# Mutating a minibinder against a Marinobacter DUF4224 protein

The target is a DUF4224 domain-containing protein from Marinobacter.

Target sequence: MMFLTKDEVAILTGKSRRTQQKQVLEAAGIRYLENGIGELVVSRAHVEQKLGGREETTISGTTPNFEALRNAS

Starting binder: SDDFIDEILKLYKKGGASDKDLKKVIAKQYRKAKKKFPGSPEKARIAALRVNIQALQLPGKEKVALEAWKRVN

Here is the predicted structure of the unmutated complex.
């Protein structure tokens, strides 16, 4: 399956509303498109590459961003 | 939402956010996420990848999150 299903997007973002799902994806640096009926189109390969531990990313600081963590929950 | 935020706050409040303690908390979250979908390995993997979205908010702990991922996945 090349794209995440609707259920998989909800599981990945922890949100049921499209606007909230977009906010989580954007905050996580995950690219997405909206189709003509407003559904989110998210590549499975992109998500796996970004989140599956295949890239190293360094974030500066010493304290967690609890606001962003709460929003991603 | 889930207990990830609570676990992280406990560690930082105690001054004990060592790599070892964080790895255990993150690995626990991966295991819990996967168990939510016992009949669907695909959904279980997506749920585990959501934990990585949350872990990205922990500055300087990218390697710890990766090690926890490898321990479970």
């Amino acid at each position: 399956m090349m794209f995440l299903t609707k259920d998989e997007v909800a599981i990945l973002t922890g949100k049921s509303r499209r606007t909230q799902q977009k906010q989580v994806l954007e905050a996580a640096g995950i690219r997405y498109l909206e189709n003509g009926i407003g559904e989110l189109v998210v590549s499975r390969a992109h998500v796996e590459q970004k989140l599956g531990g295949r890239e190293e990313t360094t974030i500066s600081g010493t304290t967690p961003n609890f606001e962003a963590l709460r929003n991603a929950s | 939402s889930d207990d990830f935020i609570d676990e992280i706050l406990k560690l930082y409040k105690k001054g004990g956010a060592s790599d070892k303690d964080l790895k255990k908390v993150i690995a626990k979250q991966y295991r819990k996420a996967k168990k939510k979908f016992p009949g669907s390995p695909e959904k279980a993997r997506i749920a585990a990848l959501r934990v990585n979205i949350q872990a990205l908010q922990l500055p300087g702990k990218e390697k710890v999150a990766l090690e926890a991922w490898k321990r479970v996945n």

All structures here, and all verdicts on whether a mutation strengthens, weakens or maintains binding, are computed rather than measured.

## R50Y

Problem: With the starting binder as the template, what does R50Y in helix 3 do?

Solution: It is expected to hurt badly. Binder R50 rests against target L12, G14 and S73, and with tyrosine there the binder has no reliable placement. A large, rigid ring may fit poorly where the flexible arginine lies.

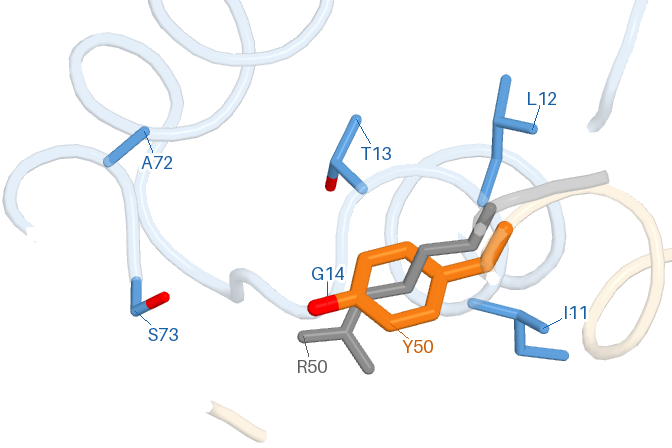
R50Y beside target L12, G14 and S73, with the old side chain in gray, the new one in orange and target residues in blue. The close-ups each come from a single predicted structure, whose polar contacts are dashed; the description keeps to bonds found in a majority of the models.

## R50I/Q54L

Problem: How does helix 3 respond to the hydrophobic pair R50I/Q54L?

Solution: The pair is computed to be strongly unfavorable. Binder Q54 touches target L69 and makes a hydrogen bond to target S73 that a leucine side chain cannot, while isoleucine lacks the reach and charge of binder R50. No convincing complex emerges, and either mutation could be responsible.

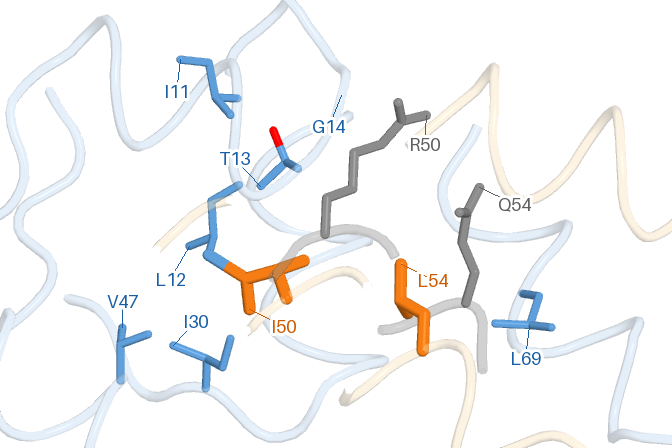
R50I/Q54L among target L12, G14, I30, V47 and L69.

## R45A

Problem: What happens when R45A trims a helix 3 side chain to a methyl group?

Solution: This is expected to hurt a great deal. Binder R45 lies along target E48 and forms a salt bridge with it. Alanine offers neither the length nor the positive charge, and the variant's docking becomes uncertain, suggesting that this pairing helps anchor the binder.

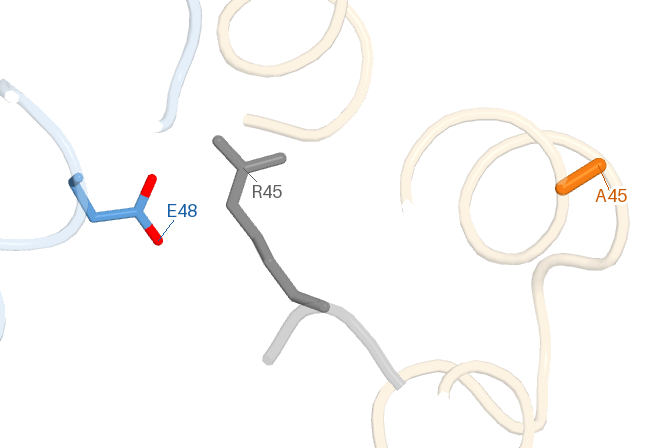
R45A overlaid on the template's pose, next to target E48.

## R45N/P59V

Problem: How does R45N/P59V fare, changing helix 3 and the loop after it?

Solution: The computed effect is highly unfavorable. Neutral asparagine cannot reproduce the salt bridge to target E48. Valine replaces a proline that nestles against the target stretch from I59 to P64 and may stiffen the binder's loop. The modelled complex is unreliable, and the two effects cannot be separated.

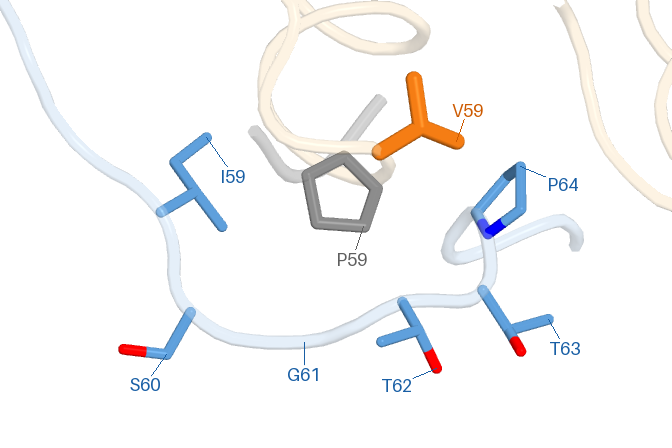
P59V overlaid on the template's pose, alongside target I59 through P64.

## E42F/R50E

Problem: What comes of E42F/R50E, which removes one negative charge from helix 3 and adds another?

Solution: The variant is expected to hurt binding severely. Phenylalanine removes a possible repulsion between binder E42 and target E8, while glutamate reverses the charge of the side chain facing target L12 and G14. Any benefit is hidden in a combination that finds no dependable position on the target.

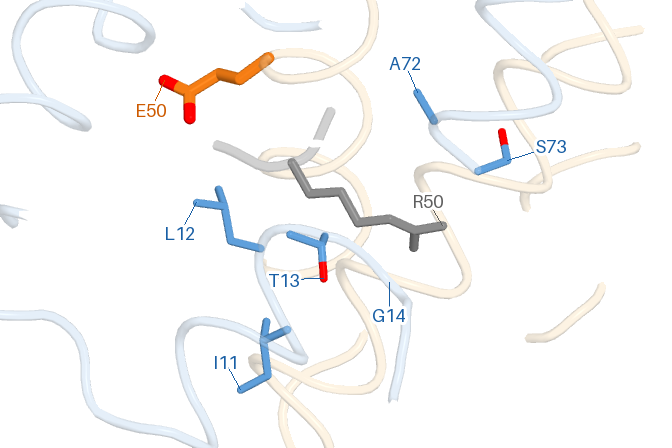
R50E superimposed on the template's pose, near target L12, G14 and S73.

## R45K/Q57L

Problem: Does R45K/Q57L, again in helix 3, help or hurt?

Solution: It is expected to hurt. Binder K45 keeps the salt bridge to target E48 but loses arginine's packing against it, and binder L57 touches target A68 and L69 as glutamine does. Elsewhere, binder R50 and Q54 lose their packing and hydrogen bond, respectively, with target S73, while binder I5 gains target S73 and binder Y12 gains target F66. Charge alone may be insufficient at position 45, though Q57L could also contribute.

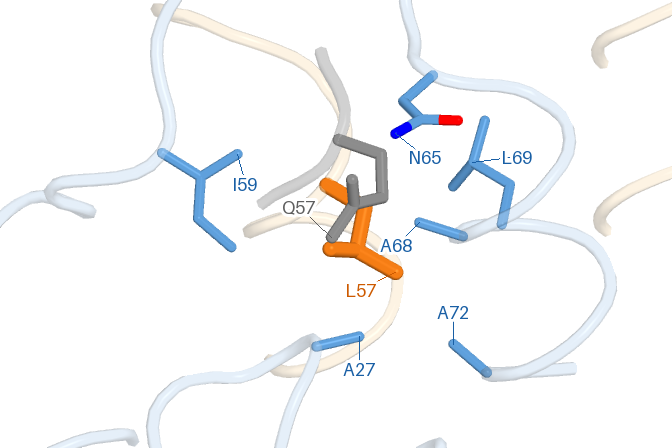
Q57L with target A68, L69 and their neighbors.

## S1H

Problem: What is the effect of S1H at the binder's N-terminus?

Solution: S1H is computed to be unfavorable. The serine only grazes target S73, and histidine finds no lasting partner. Nearby, binder F4 loses its contact with target L69, which may explain the cost.

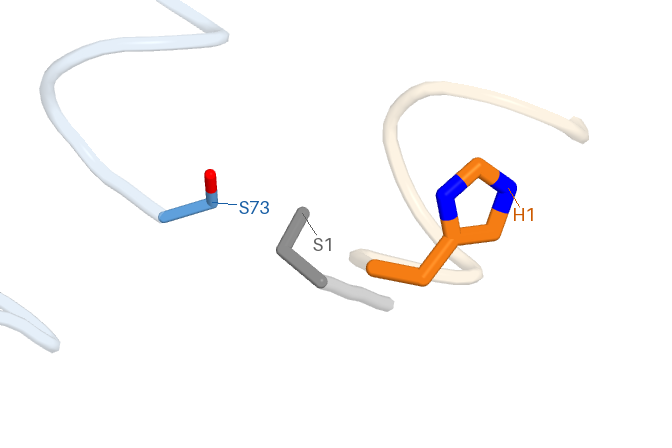
S1H shown with target S73.

## N52L

Problem: What if N52L exchanges a helix 3 amide for a hydrophobic side chain?

Solution: The exchange is expected to help, and this variant becomes the template. Binder N52 touches target L51 and hydrogen-bonds to its backbone, whereas leucine keeps only the packing. Binder D6 gains a salt bridge to target R70, and binder Y12 reaches target T63 and F66. Binder F4, R50 and I53 let go of target L69, S73 and V24, respectively. Leucine suits both a helix and a nonpolar neighbor, which plausibly outweighs the lost hydrogen bond.

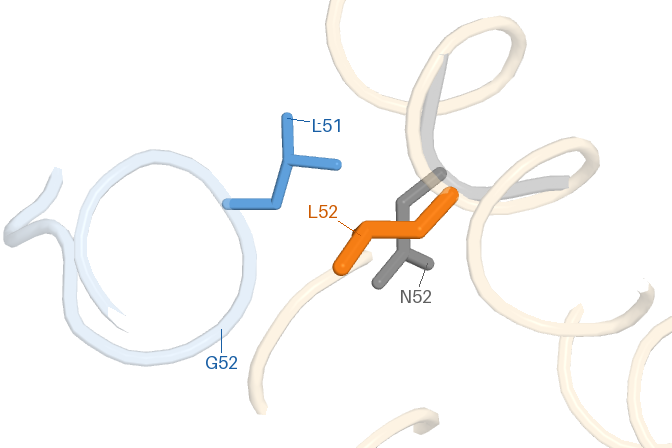
N52L next to target L51 and G52.

## E42G/P59L

Problem: How does the N52L template take E42G/P59L, in helix 3 and the following loop?

Solution: These mutations are computed to be very unfavorable. Glycine removes the like charge near target E8 and makes no stable contact, while binder L59 touches target P64 as the proline does. Binder L58 gains target L69, but binder Q54, L56 and K63 part from target S73, R54 and E56, respectively. Adding glycine and removing proline could each loosen the backbone.

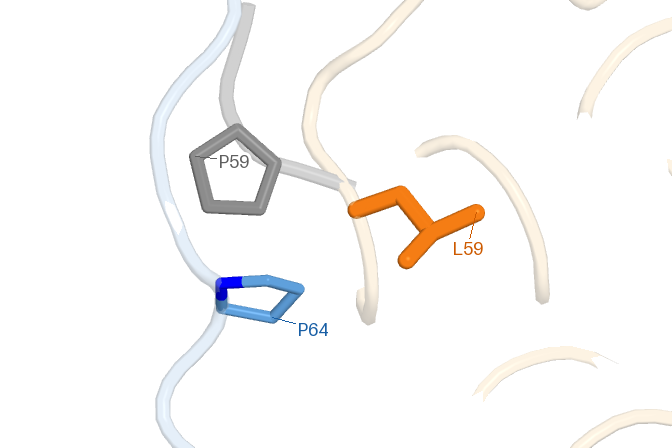
P59L near target P64, with the template overlaid on the variant's pose.

## Q54F

Problem: What does an aromatic ring do in helix 3 when introduced by Q54F?

Solution: The ring is expected to hurt considerably. In this template binder Q54 leans on target S73, and with phenylalanine the complex cannot be modelled with confidence. A bulky nonpolar group may be ill suited to the target's polar C-terminal residue.

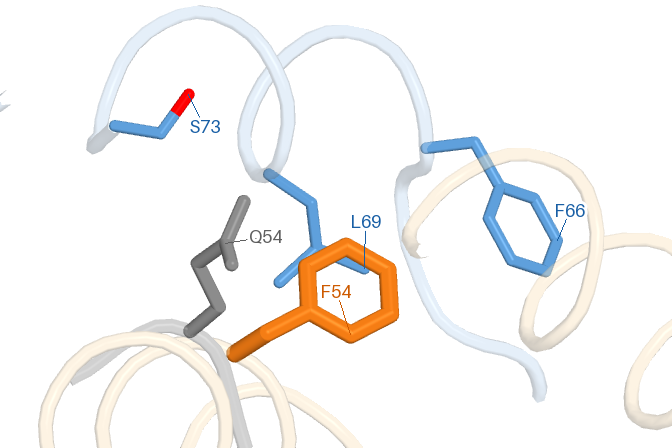
Q54F placed on the template's pose, with target F66, L69 and S73.

## K23T/L52Q

Problem: Where does K23T/L52Q, spanning helices 2 and 3, leave the design?

Solution: The combination is computed to be favorable, and both mutations enter the template. Binder Q52 keeps the packing on target L51 and restores a hydrogen bond to its backbone. Binder L66 and W69 now reach target G53 and G52, while binder D6, I8 and Y12 release target R70, F66 and T63, respectively. Binder position 23 has no persistent target contact before or after. That makes glutamine, with its polar tip on a longer stem than asparagine's, the likelier cause, but no variant isolates it.

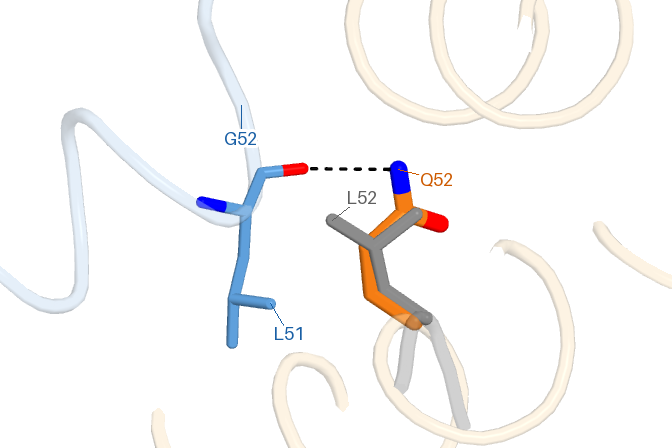
L52Q beside target L51 and G52.

## I5K

Problem: What follows when I5K puts a charge into helix 1?

Solution: I5K is expected to help, so it joins the template. Binder I5 touches target L69, but lysine has no consistent target partner, and binder L66 also loses target G53. The contacts do not explain the gain.

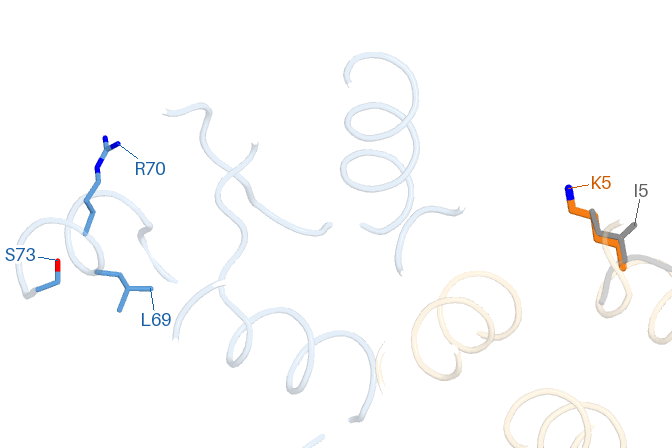
I5K with target L69, R70 and S73.

## R50L/L56A

Problem: How do the shorter helix 3 side chains of R50L/L56A perform?

Solution: They are computed to be sharply unfavorable. The binder shifts, with its position 50 keeping target L12 but trading G14 for T13, and its position 56 leaving target L51 for L69. Binder Q52 picks up target P64 and F66, binder E62 forms a salt bridge with target R70, and binder W69 loses target G52. The new contacts toward the target's tail apparently do not compensate.

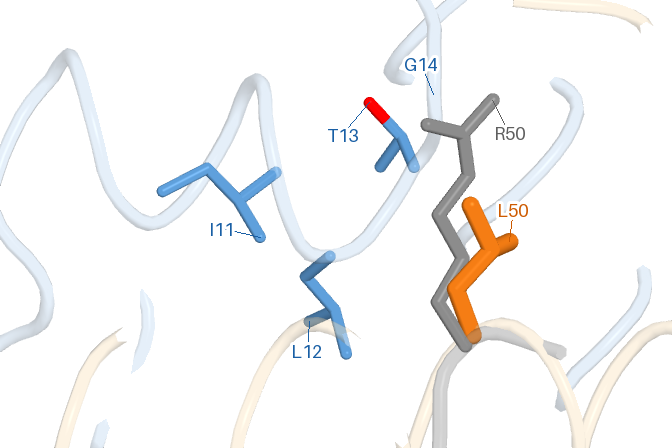
R50L by target I11 through G14, with the template superimposed on the variant's pose.

## I46K

Problem: What does a lysine in helix 3 bring, as I46K?

Solution: Here lysine is expected to hurt greatly. Binder I46 sits against target E8, I11 and L12, and the variant has no trustworthy bound arrangement. Although lysine could in principle pair with target E8, burying its charge against the hydrophobic neighbors probably costs more.

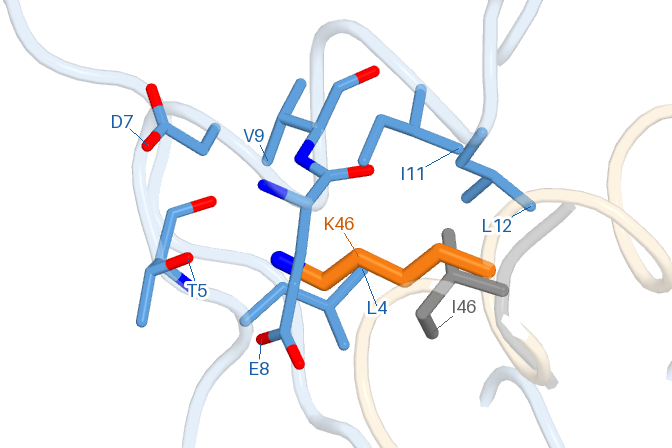
I46K overlaid on the template's pose, facing target E8, I11 and L12.

## F37R/Q52M

Problem: What is the result of F37R/Q52M, in a loop and helix 3?

Solution: The prediction is strongly unfavorable. Arginine puts a charge where binder F37 covers target I11, and methionine cannot donate the hydrogen bond that binder Q52 makes to the backbone of target L51. Either might explain why the binder's placement becomes uncertain.

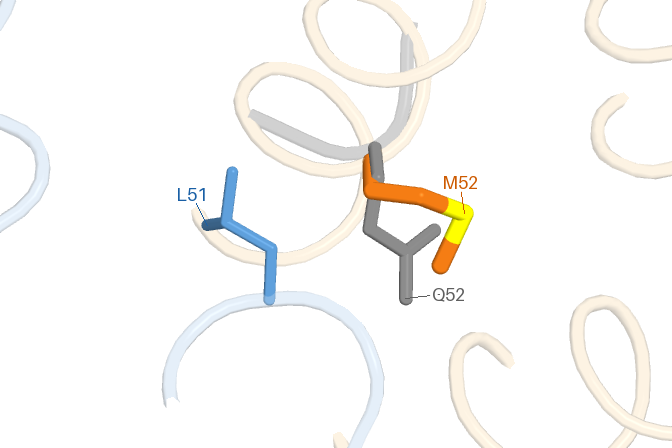
Q52M laid over the template's pose, beside target L51.

## R50H

Problem: How does histidine compare with arginine in R50H?

Solution: The mutation is computed to be about neutral, and the template keeps R50. Histidine gives up target G14 but stays against target L12 and hydrogen-bonds to its backbone. That bond may offset the lost contact, and the compact ring may fit where tyrosine's does not.

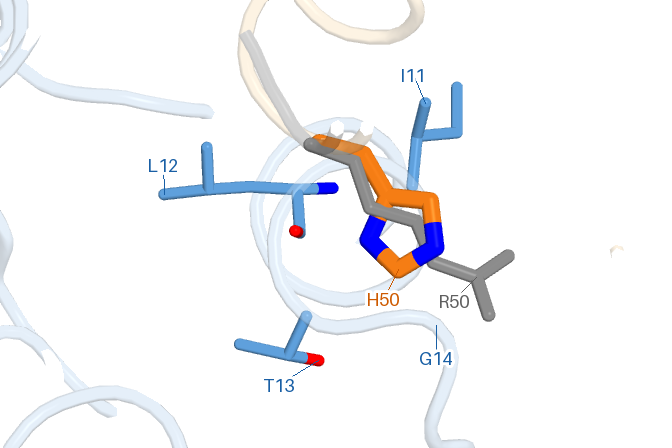
R50H alongside target I11, L12, T13 and G14.

## E42A

Problem: Does removing a helix 3 charge with E42A matter?

Solution: It is expected to make little difference and is not carried forward. In this template binder E42 only brushes target E8, as does alanine, so any repulsion is probably weak.

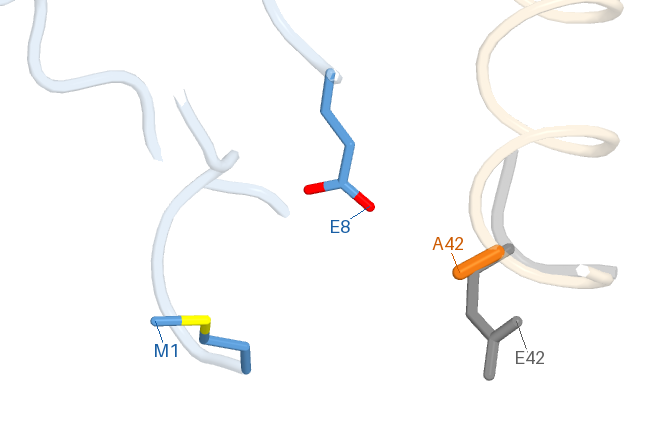
E42A shown with target M1 and E8.

## L49I/R50S

Problem: What do the adjacent helix 3 mutations L49I/R50S do?

Solution: Together they are expected to hurt substantially. Isoleucine changes the branching of binder L49, which meets target L51, and serine may be too short to cover target L12 and G14. With no reliable complex, the loss cannot be assigned to either.

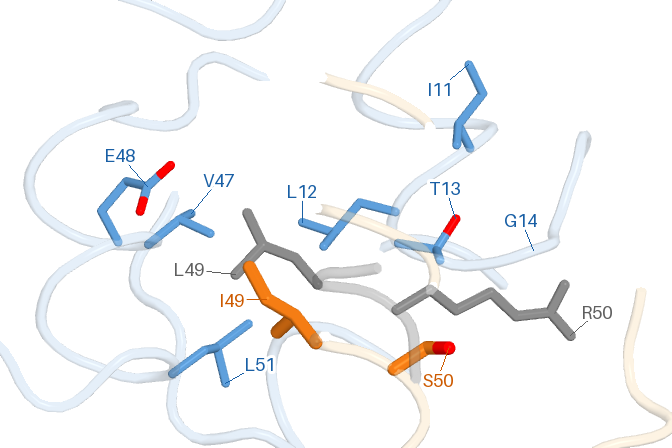
L49I/R50S overlaid on the template's pose, with target L12, G14, E48 and L51.

## W69K

Problem: How does W69K in helix 4 affect the design?

Solution: It is computed to be highly unfavorable. Binder W69 rests on target G52, whereas lysine makes no sustained contact. The binder moves, its L56 leaving target L51 for A28 while its I26 and L49 gain target F66 and E48, respectively. Glycine leaves the backbone exposed, and a flat tryptophan ring against it may help set the binder's orientation.

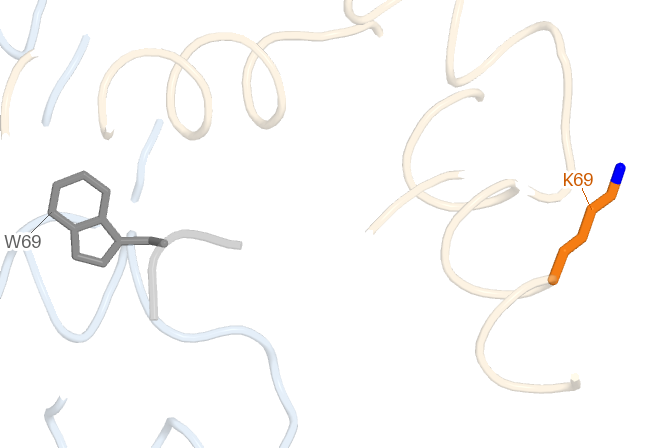
W69K with the template overlaid on the variant's pose and no target residue near enough to draw.

## The final design: I5K/K23T/N52Q

The best design carries I5K/K23T/N52Q, reaching glutamine by way of leucine. Together these mutations are computed to be strongly favorable relative to the start, and the interface is modelled with confidence.

Final binder: SDDFKDEILKLYKKGGASDKDLTKVIAKQYRKAKKKFPGSPEKARIAALRVQIQALQLPGKEKVALEAWKRVN

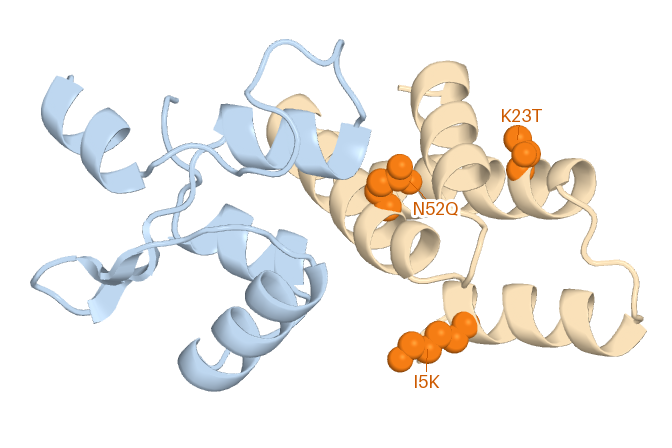
The whole final complex, with the target in pale blue, the binder in pale orange and the side chains that differ from the start as orange spheres.

## What this target wants from a binder

The predictions favor a helix that lays hydrophobic side chains across target I11, L12, A28, I30 and L51. Binder I46, L49, I53 and L56 supply that face, with binder F37 and K43 also covering target I11. From helix 4, the large aromatic binder W69 rests on target G52. The starting contacts with the target's C-terminal tail appear dispensable, since the final interface does without them.

Around this core, the models prefer specific polar residues. Binder position 45 favors arginine, which both packs against target E48 and pairs with its charge. Position 50 accepts arginine or histidine against target L12. At position 52, leucine is favored over asparagine, and the best design has a glutamine that both touches target L51 and hydrogen-bonds to its backbone. Binder position 42 tolerates glutamate or alanine, and position 5 favors lysine over isoleucine.

On the binder, the predictions argue most clearly against lysine at 46 or 69, alanine at 45, tyrosine at 50 and phenylalanine at 54, and less strongly against histidine at 1. Isoleucine, leucine, glutamate and serine at position 50 also deserve caution, although each is computed to be unfavorable only in a variant that carries a second mutation.